# Design review of a nanobody against a plant autophagy-related protein

The target was an autophagy-related protein from flowering plants (Mesangiospermae).

Target sequence: MMAKTSSFKLEHPLEKRQSEADRIREKYPDRIPVIVEKAERSDIPDIDKKKYLVPADLTVGQFVYVVRKRIKLSAEKAIFIFVKNTLPPTAALMSAIYEENKDEDGFLYMTYSGENTFGLH

Starting nanobody: EVQLVESGGGLVQPGGSLRLSCAASGFTFSDGLMYWVRQAPGKGLEWVATITDDGSNKYYVDSVKGRFTISRDNAKKSLYLQMNSLRAEDTAVYYCARLDINPKRGNVIEILESYRGQGTLVTVSS

A model of the two together, with the target as the first chain:
């Protein structure tokens, strides 16, 4: 686990997060439920919505492109998206990342930052 | 209604070339991320290449780098894949695909939709 607890996890009890993820997977069996949050100390723009249902055959790189568009990040600025403090390969499928890294609640947690080092400073 | 129609597949000898085309309709073509996926016989889907909405960035799976070129013509609402130096392992059904990143207004959850055509068969064989 990351050293810092997710804001989504702080706001929602485990039982409710599990129930939501179970319902999502039942209704959308071909989707990956993802929680996206900004690294606490990064000055990169905030994202307005945290929950994403992602097609299983999408790559990590394609999902990074989606996050860039949602935060309206200019083309010259870098963004890095982490899973468990590690940068996943951009060519990896979101389904593979999910199966290896899903939380006990059934969501995949990802953190974005403008810095290549996970935003601990 | 979103439609993606692939063409240009066929039988080609190893080392040969093919150009795949994809005609798109039913959405604003220039607003989307376009990509190719393929499925070899008996295997799962494999991502091949992605091109950004304005064509400024192109990404490829390692096995096709230097041999395949993705491109798009937003005025013609068309996506292309130029395949050179083809190998037997490139044999697959190739699908044109689009990622829609414009969620419905008011949704708490962002549901990302991908759309895929019916595919065009590429066979690389002696």
């Amino acid at each position: 686990m990351m050293a810092k607890t997710s804001s989504f996890k702080l706001e929602h009890p485990l039982e409710k997060r599990q129930s939501e993820a179970d319902r999502i997977r039942e209704k959308y069996p071909d989707r990956i439920p993802v929680i996206v949050e900004k690294a606490e100390r990064s000055d990169i723009p905030d994202i307005d919505k945290k929950k994403y249902l992602v097609p299983a055959d999408l790559t990590v790189g394609q999902f990074v492109y989606v996050v860039r568009k949602r935060i309206k990040l200019s083309a010259e600025k870098a963004i890095f998206i982490f899973v468990k403090n590690t940068l996943p390969p951009t060519a990896a499928l979101m389904s593979a990342i999910y199966e290896e890294n899903k939380d006990e609640d059934g969501f995949l947690y990802m953190t974005y930052s403008g810095e290549n080092t996970f935003g601990l400073h | 209604e979103v439609q993606l129609v692939e063409s240009g597949g066929g039988l080609v000898q190893p080392g040969g070339s093919l150009r795949l085309s994809c005609a798109a309709s039913g959405f604003t073509f220039s607003d989307g991320l376009m990509y190719w996926v393929r499925q070899a016989p008996g295997k799962g889907l494999e991502w091949v290449a992605t091109i950004t909405d304005d064509g400024s960035n192109k990404y490829y799976v390692d096995s096709v780098k230097g041999r395949f070129t993705i491109s798009r013509d937003n005025a013609k609402k068309s996506l292309y894949l130029q395949m050179n130096s083809l190998r037997a392992e490139d044999t697959a059904v190739y699908y044109c695909a689009r990622l829609d990143i414009n969620p419905k207004r008011g949704n708490v959850i962002e549901i990302l939709e991908s759309y895929r055509g019916q595919g065009t068969l590429v066979t690389v064989s002696s």

The site ran from the target strand K51–P55 to the neighbouring helix carrying Q62, Y65, V66 and K69, mixing hydrophobic surface with basic side chains. The nanobody's CDR3 lay along the strand and reached the helix, which CDR1 and CDR2 also touched.

All structures and binding effects were computed, not measured. Numbering is sequential along each chain, rather than by an antibody scheme. Mutated residues are always the binder's, and their contact partners are the target's.

1. D53N/L99F/I111V altered the starting design, where D53 hydrogen-bonded to Y65 and formed a salt bridge with K69, L99 touched L58, and I111 touched L53. With these mutations, the nanobody was predicted to bind far worse. No reliable pose emerged. Losing the charge pair or crowding L58 with a larger ring could have been responsible.

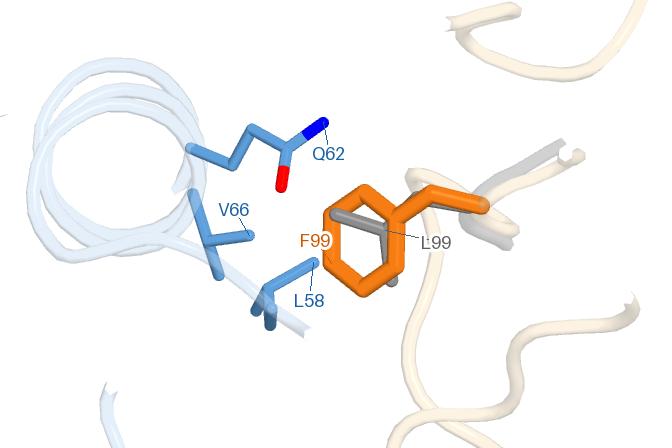
L99F is shown with the old side chain in gray, the new in orange, and target L58, Q62 and V66 in blue. Each close-up shows one of several predicted models, with close polar atoms joined by dashes; the text counts only contacts that most of the models share.

2. V108W/I111P/S114K changed CDR3, where V108 grazed K49 and K51, I111 rested on L53, and S114 brushed P55. The complex was predicted to form more readily, and this design became the incumbent. In a shifted pose, W108 lay against E20, I24, P33, K51, Y52, L53 and F107, while P111 met V54 and V66 and K114 had no lasting partner. Binder I109 now paired with the target strand's backbone, and binder Y59 reached G61 and T90. Filling a largely hydrophobic pocket with an indole plausibly helped, although no mutation was tested alone.

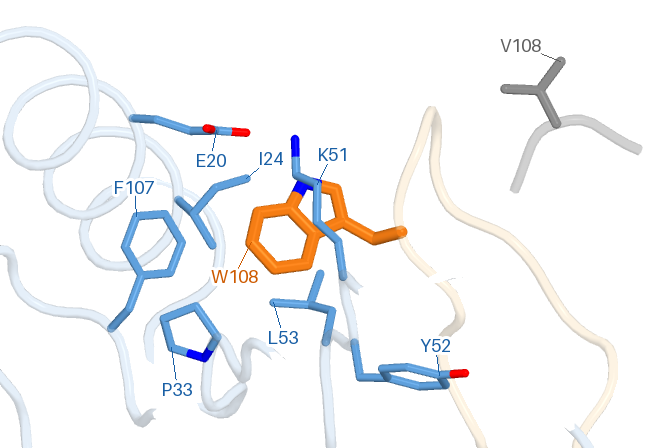
V108W is shown among target E20, I24, P33, K51, Y52, L53 and F107, with the old binder laid onto the new pose.

3. W108G/P111Y replaced the tryptophan in that pocket and the proline on V54 and V66. The predicted result was a large impairment. The pose moved, G108 only skimmed K51, and Y111 lay on Y28 and L53 instead. Glycine presumably left the pocket empty, and tyrosine may have been too large for the proline's place.

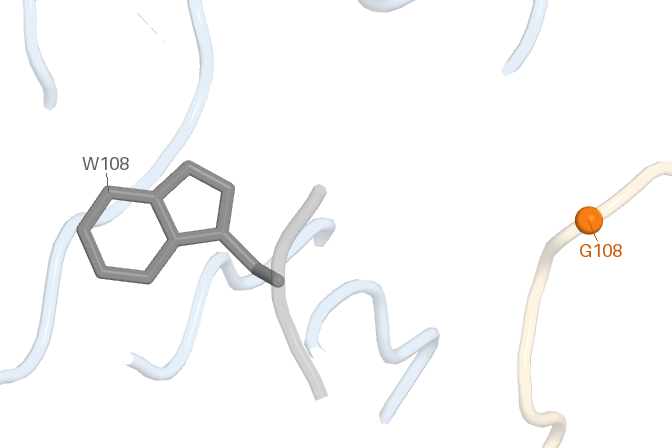
W108G is shown with the old binder laid onto the new pose.

4. G32N/N107E changed two residues in slight contact with Y65 and K51, respectively. Computed binding strength was far lower than for the incumbent. The variant could not be placed with confidence, and such light contacts did not explain the loss. CDR1 may have needed the flexibility of glycine at position 32.

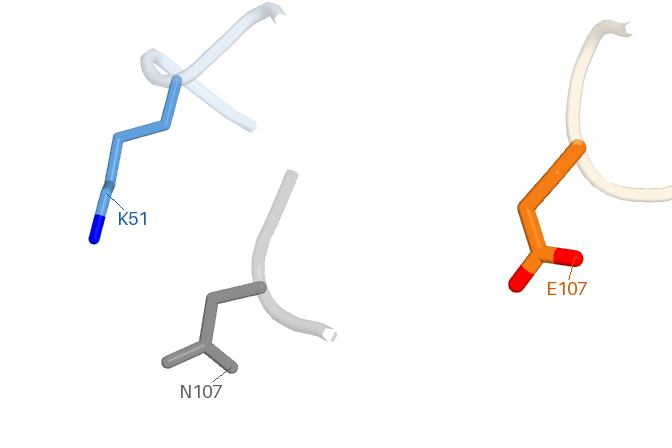
N107E is shown near target K51, with the variant laid onto the earlier pose.

5. T52L/D53P altered CDR2, where both residues lay against Y65 and D53 also bonded to Y65 and K69. With this pair, the nanobody was expected to bind far worse. Modelling gave no dependable pose. Proline could not keep the salt bridge and may also have distorted the loop.

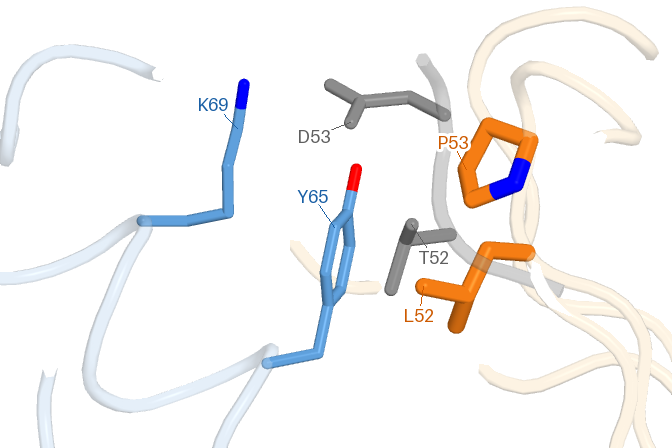
T52L and D53P are shown beside target Y65 and K69.

6. N102R/I109L replaced an asparagine grazing R70 and an isoleucine that touched K49, Y52 and R70 while making backbone hydrogen bonds to K51 and L53. The complex was predicted to form much less readily. In a shifted pose, L109 touched I24 and K51 without the backbone pairing, and R102 found no stable partner. Leucine may have suited the strand less well than β-branched isoleucine, or arginine may have been repelled by the basic surface.

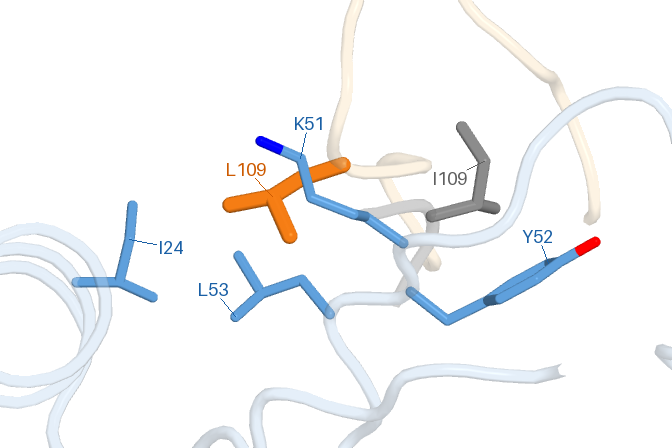
I109L is shown with target I24, K51, Y52 and L53, with the old binder laid onto the new pose.

7. G32D/P111V changed the glycine near Y65 and the proline on V54 and V66. A large loss of predicted binding followed. D32 held no steady contact, V111 merely brushed L53, and binder Y59 left G61 and T90. Proline may have set the shape of CDR3, but replacing G32 could equally have been costly, as design 4 hinted.

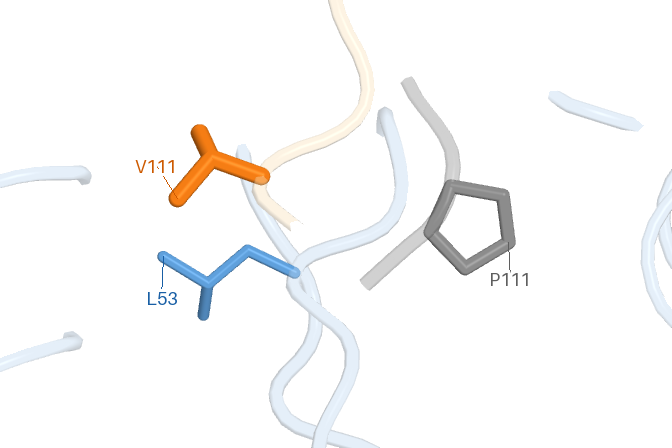
P111V is shown near target L53, with the old binder laid onto the new pose.

8. N102Q/N107G replaced two asparagines that lightly touched R70 and K51, respectively. Modelled binding strength was higher than for the incumbent, and both mutations were carried forward. Neither new residue made much contact, but the backbone of binder G106 gained a hydrogen bond to K51. Binder K104 settled on Y28 and L53 as binder R105 left Y28. Glycine may have let the loop turn more comfortably.

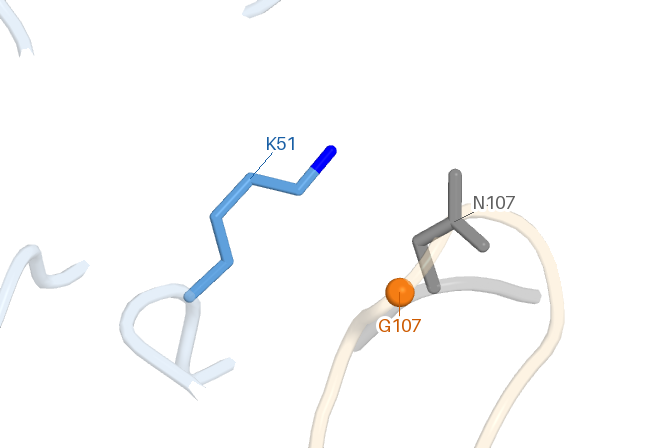
N107G is shown beside target K51.

9. K104L/R105P changed a lysine that hydrogen-bonded to Y28 and lay on Y28 and L53, and an arginine with no steady partner. The nanobody was predicted to bind about equally well, so the incumbent stayed. L104 only grazed L53, and P105 made no lasting contact. The lysine's interactions thus appeared dispensable, unless something offset their loss.

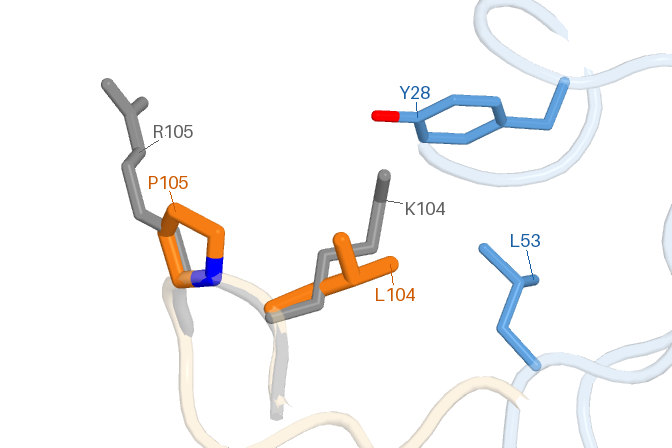
K104L and R105P are shown with target Y28 and L53.

10. I101T/L112Y replaced an isoleucine set against Y65, V66 and K69 and a leucine that by then had no steady contact. The complex was expected to form far less readily. No trustworthy pose was obtained. The smaller, polar threonine may have covered the helix's hydrophobic patch poorly.

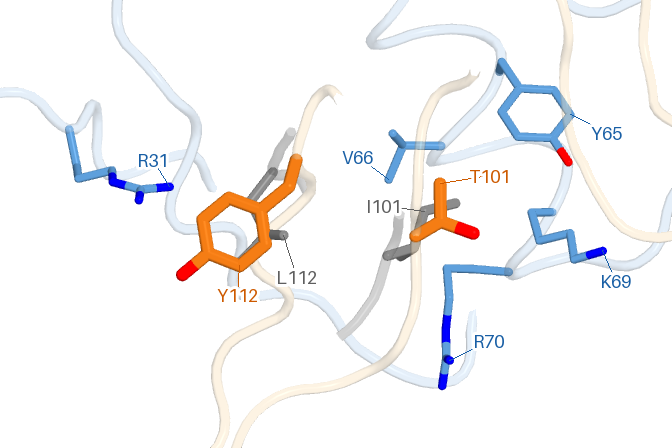
I101T and L112Y are shown with target R31, Y65, V66, K69 and R70.

11. T50H/W108I changed the threonine hydrogen-bonded to Q62 and the tryptophan in the pocket around I24 and L53. The computed effect was severe impairment, and the pose was uncertain. Isoleucine probably could not fill the indole's space, while histidine may have crowded Q62.

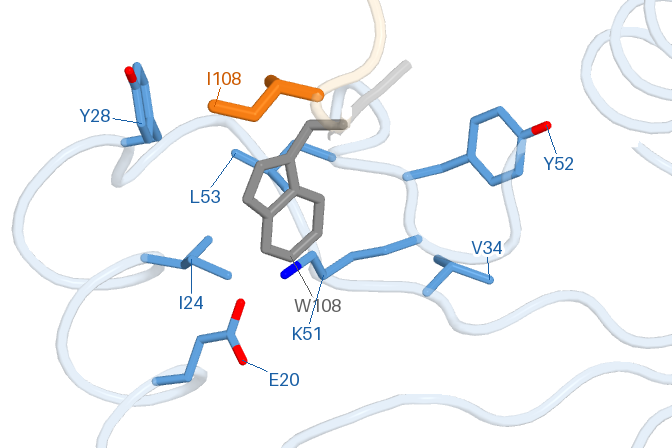
W108I is shown among target E20, I24, Y28, V34, K51, Y52 and L53.

12. K104L/L112Y altered the lysine on Y28 and L53 and the unengaged leucine. Predicted binding strength exceeded the incumbent's, and this design took its place. L104 only brushed L53, Y112 only brushed P55, and binder I101 lost Y65, so the contacts did not explain the gain. Comparison with design 9 suggested that L112Y helped or that R105P had masked a benefit. I101T also became the likelier cause of the loss in design 10.

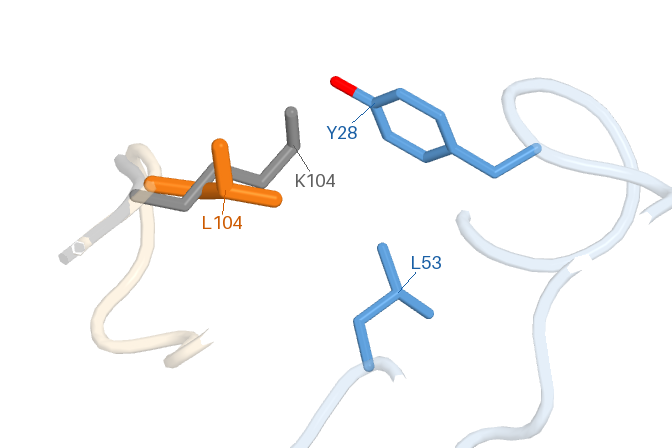
K104L is shown beside target Y28 and L53.

13. Y35N/Y59T/E110Q replaced a tyrosine grazing Q62, a tyrosine lying on G61 and T90, and a glutamate salt-bridged to R31. With these mutations, the nanobody was predicted to bind far worse. N35, T59 and Q110 hydrogen-bonded to Q62, Y65 and R31, respectively, but binder D53 lost its hold on Y65. The new bonds apparently did not repay the lost aromatic packing and charge pair.

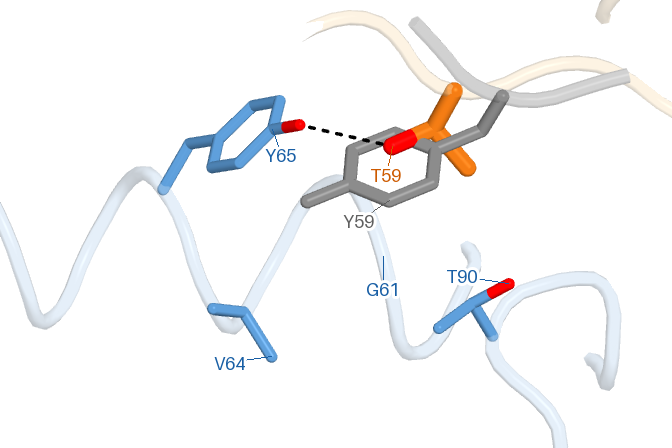
Y59T is shown with target G61, V64, Y65 and T90.

14. L33I/D54Q/I109Y changed the leucine on Q62 and Y65, an aspartate skimming A75, and the strand-paired isoleucine on K49, Y52 and R70. The modelled complex formed much less readily. I33 still touched Y65 but lost its backbone bond there and its contact with Q62. Q54 had no stable partner, and Y109 kept the strand pairing but left R70. Binder D53 lost its hydrogen bond to Y65 and binder I101 left K69, suggesting a looser grip on the helix.

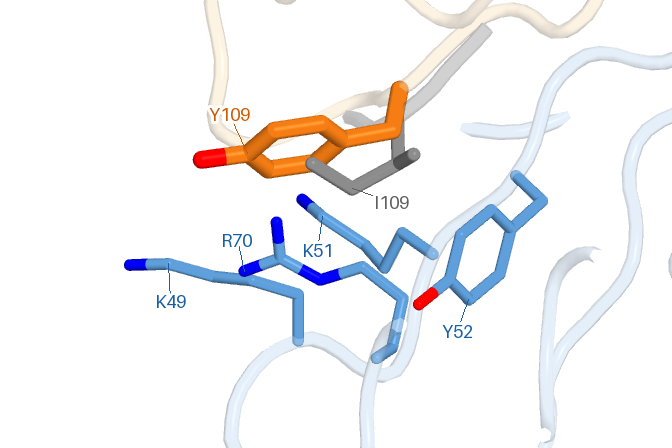
I109Y is shown with target K49, K51, Y52 and R70.

15. Y35F/G107K/I109Y altered the tyrosine near Q62, the glycine near K49 and K51, and the same isoleucine. Predicted binding was greatly impaired. F35 and K107 made only slight contacts, and Y109 kept all the isoleucine's partners. Yet binder L33 again left Q62, D53 lost its bond to Y65, and I101 left K69. The shared tyrosine may have disturbed the fit at the helix, though putting lysine near target K51 could also have hurt.

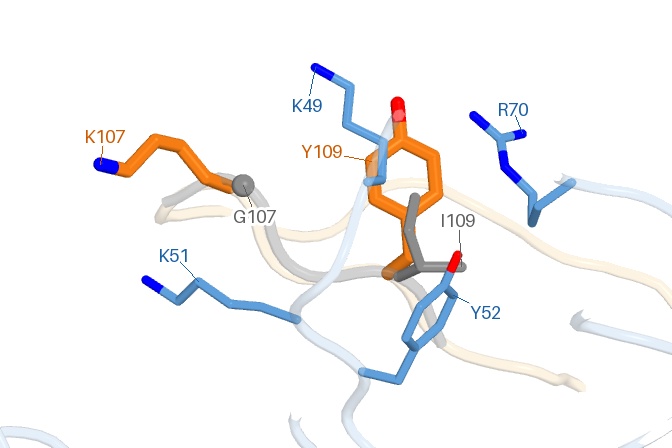
I109Y and G107K are shown with target K49, K51, Y52 and R70.

16. T52K/D53W replaced the threonine on Y65 and the aspartate bonded to Y65 and K69. Computed binding strength fell far below the incumbent's. K52 still touched Y65 but sat near the like-charged target R68, and W53 leaned on K69 without either polar bond. Making CDR2 more positive probably suited this basic helix poorly.

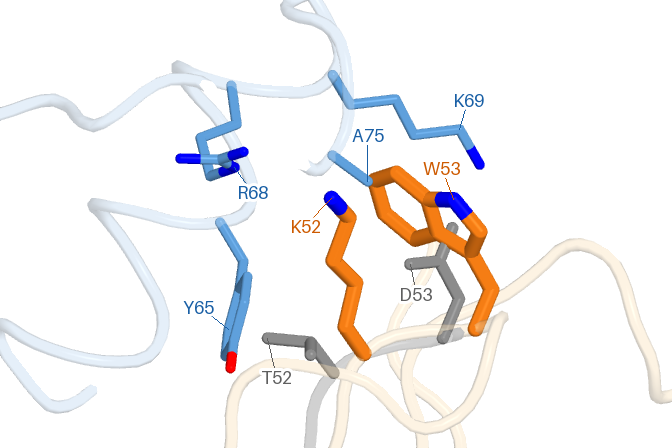
T52K and D53W are shown with target Y65, R68, K69 and A75.

The best overall was design 12, which carried N102Q/K104L/N107G/V108W/I111P/L112Y/S114K. It was predicted to bind far better than the starting nanobody, with a confidently modelled interface.

Final sequence: EVQLVESGGGLVQPGGSLRLSCAASGFTFSDGLMYWVRQAPGKGLEWVATITDDGSNKYYVDSVKGRFTISRDNAKKSLYLQMNSLRAEDTAVYYCARLDIQPLRGGWIEPYEKYRGQGTLVTVSS

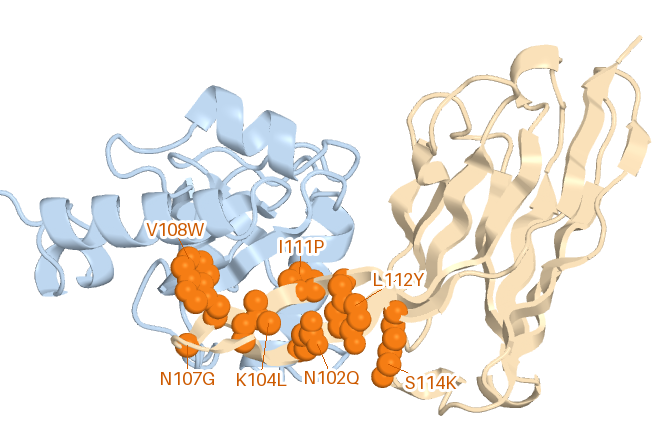
The final complex is shown with the target in pale blue, the binder in pale orange, and side chains that differ from the start as orange spheres.

Along the target strand, the predictions favored a binder with a large aromatic, W108, in the pocket lined by I24, P33, L53 and F107. Beside it they favored a β-branched I109 paired with the strand, an acidic E110 facing R31, and a compact P111 on V54, L58 and V66. At the target helix they favored hydrophobic L33 and I101, small T50 and T52 against Q62 and Y65, an acidic D53 for K69, and an aromatic Y59 over G61 and T90.

Binder positions 102, 104, 112 and 114 accepted some change. The predictions disfavored designs that shrank W108, replaced G32, I109 or P111, removed the acid at 53 or 110, or added positive charge beside target K51, R68 or R70. Every design combined mutations, so these preferences for single positions remain inferences.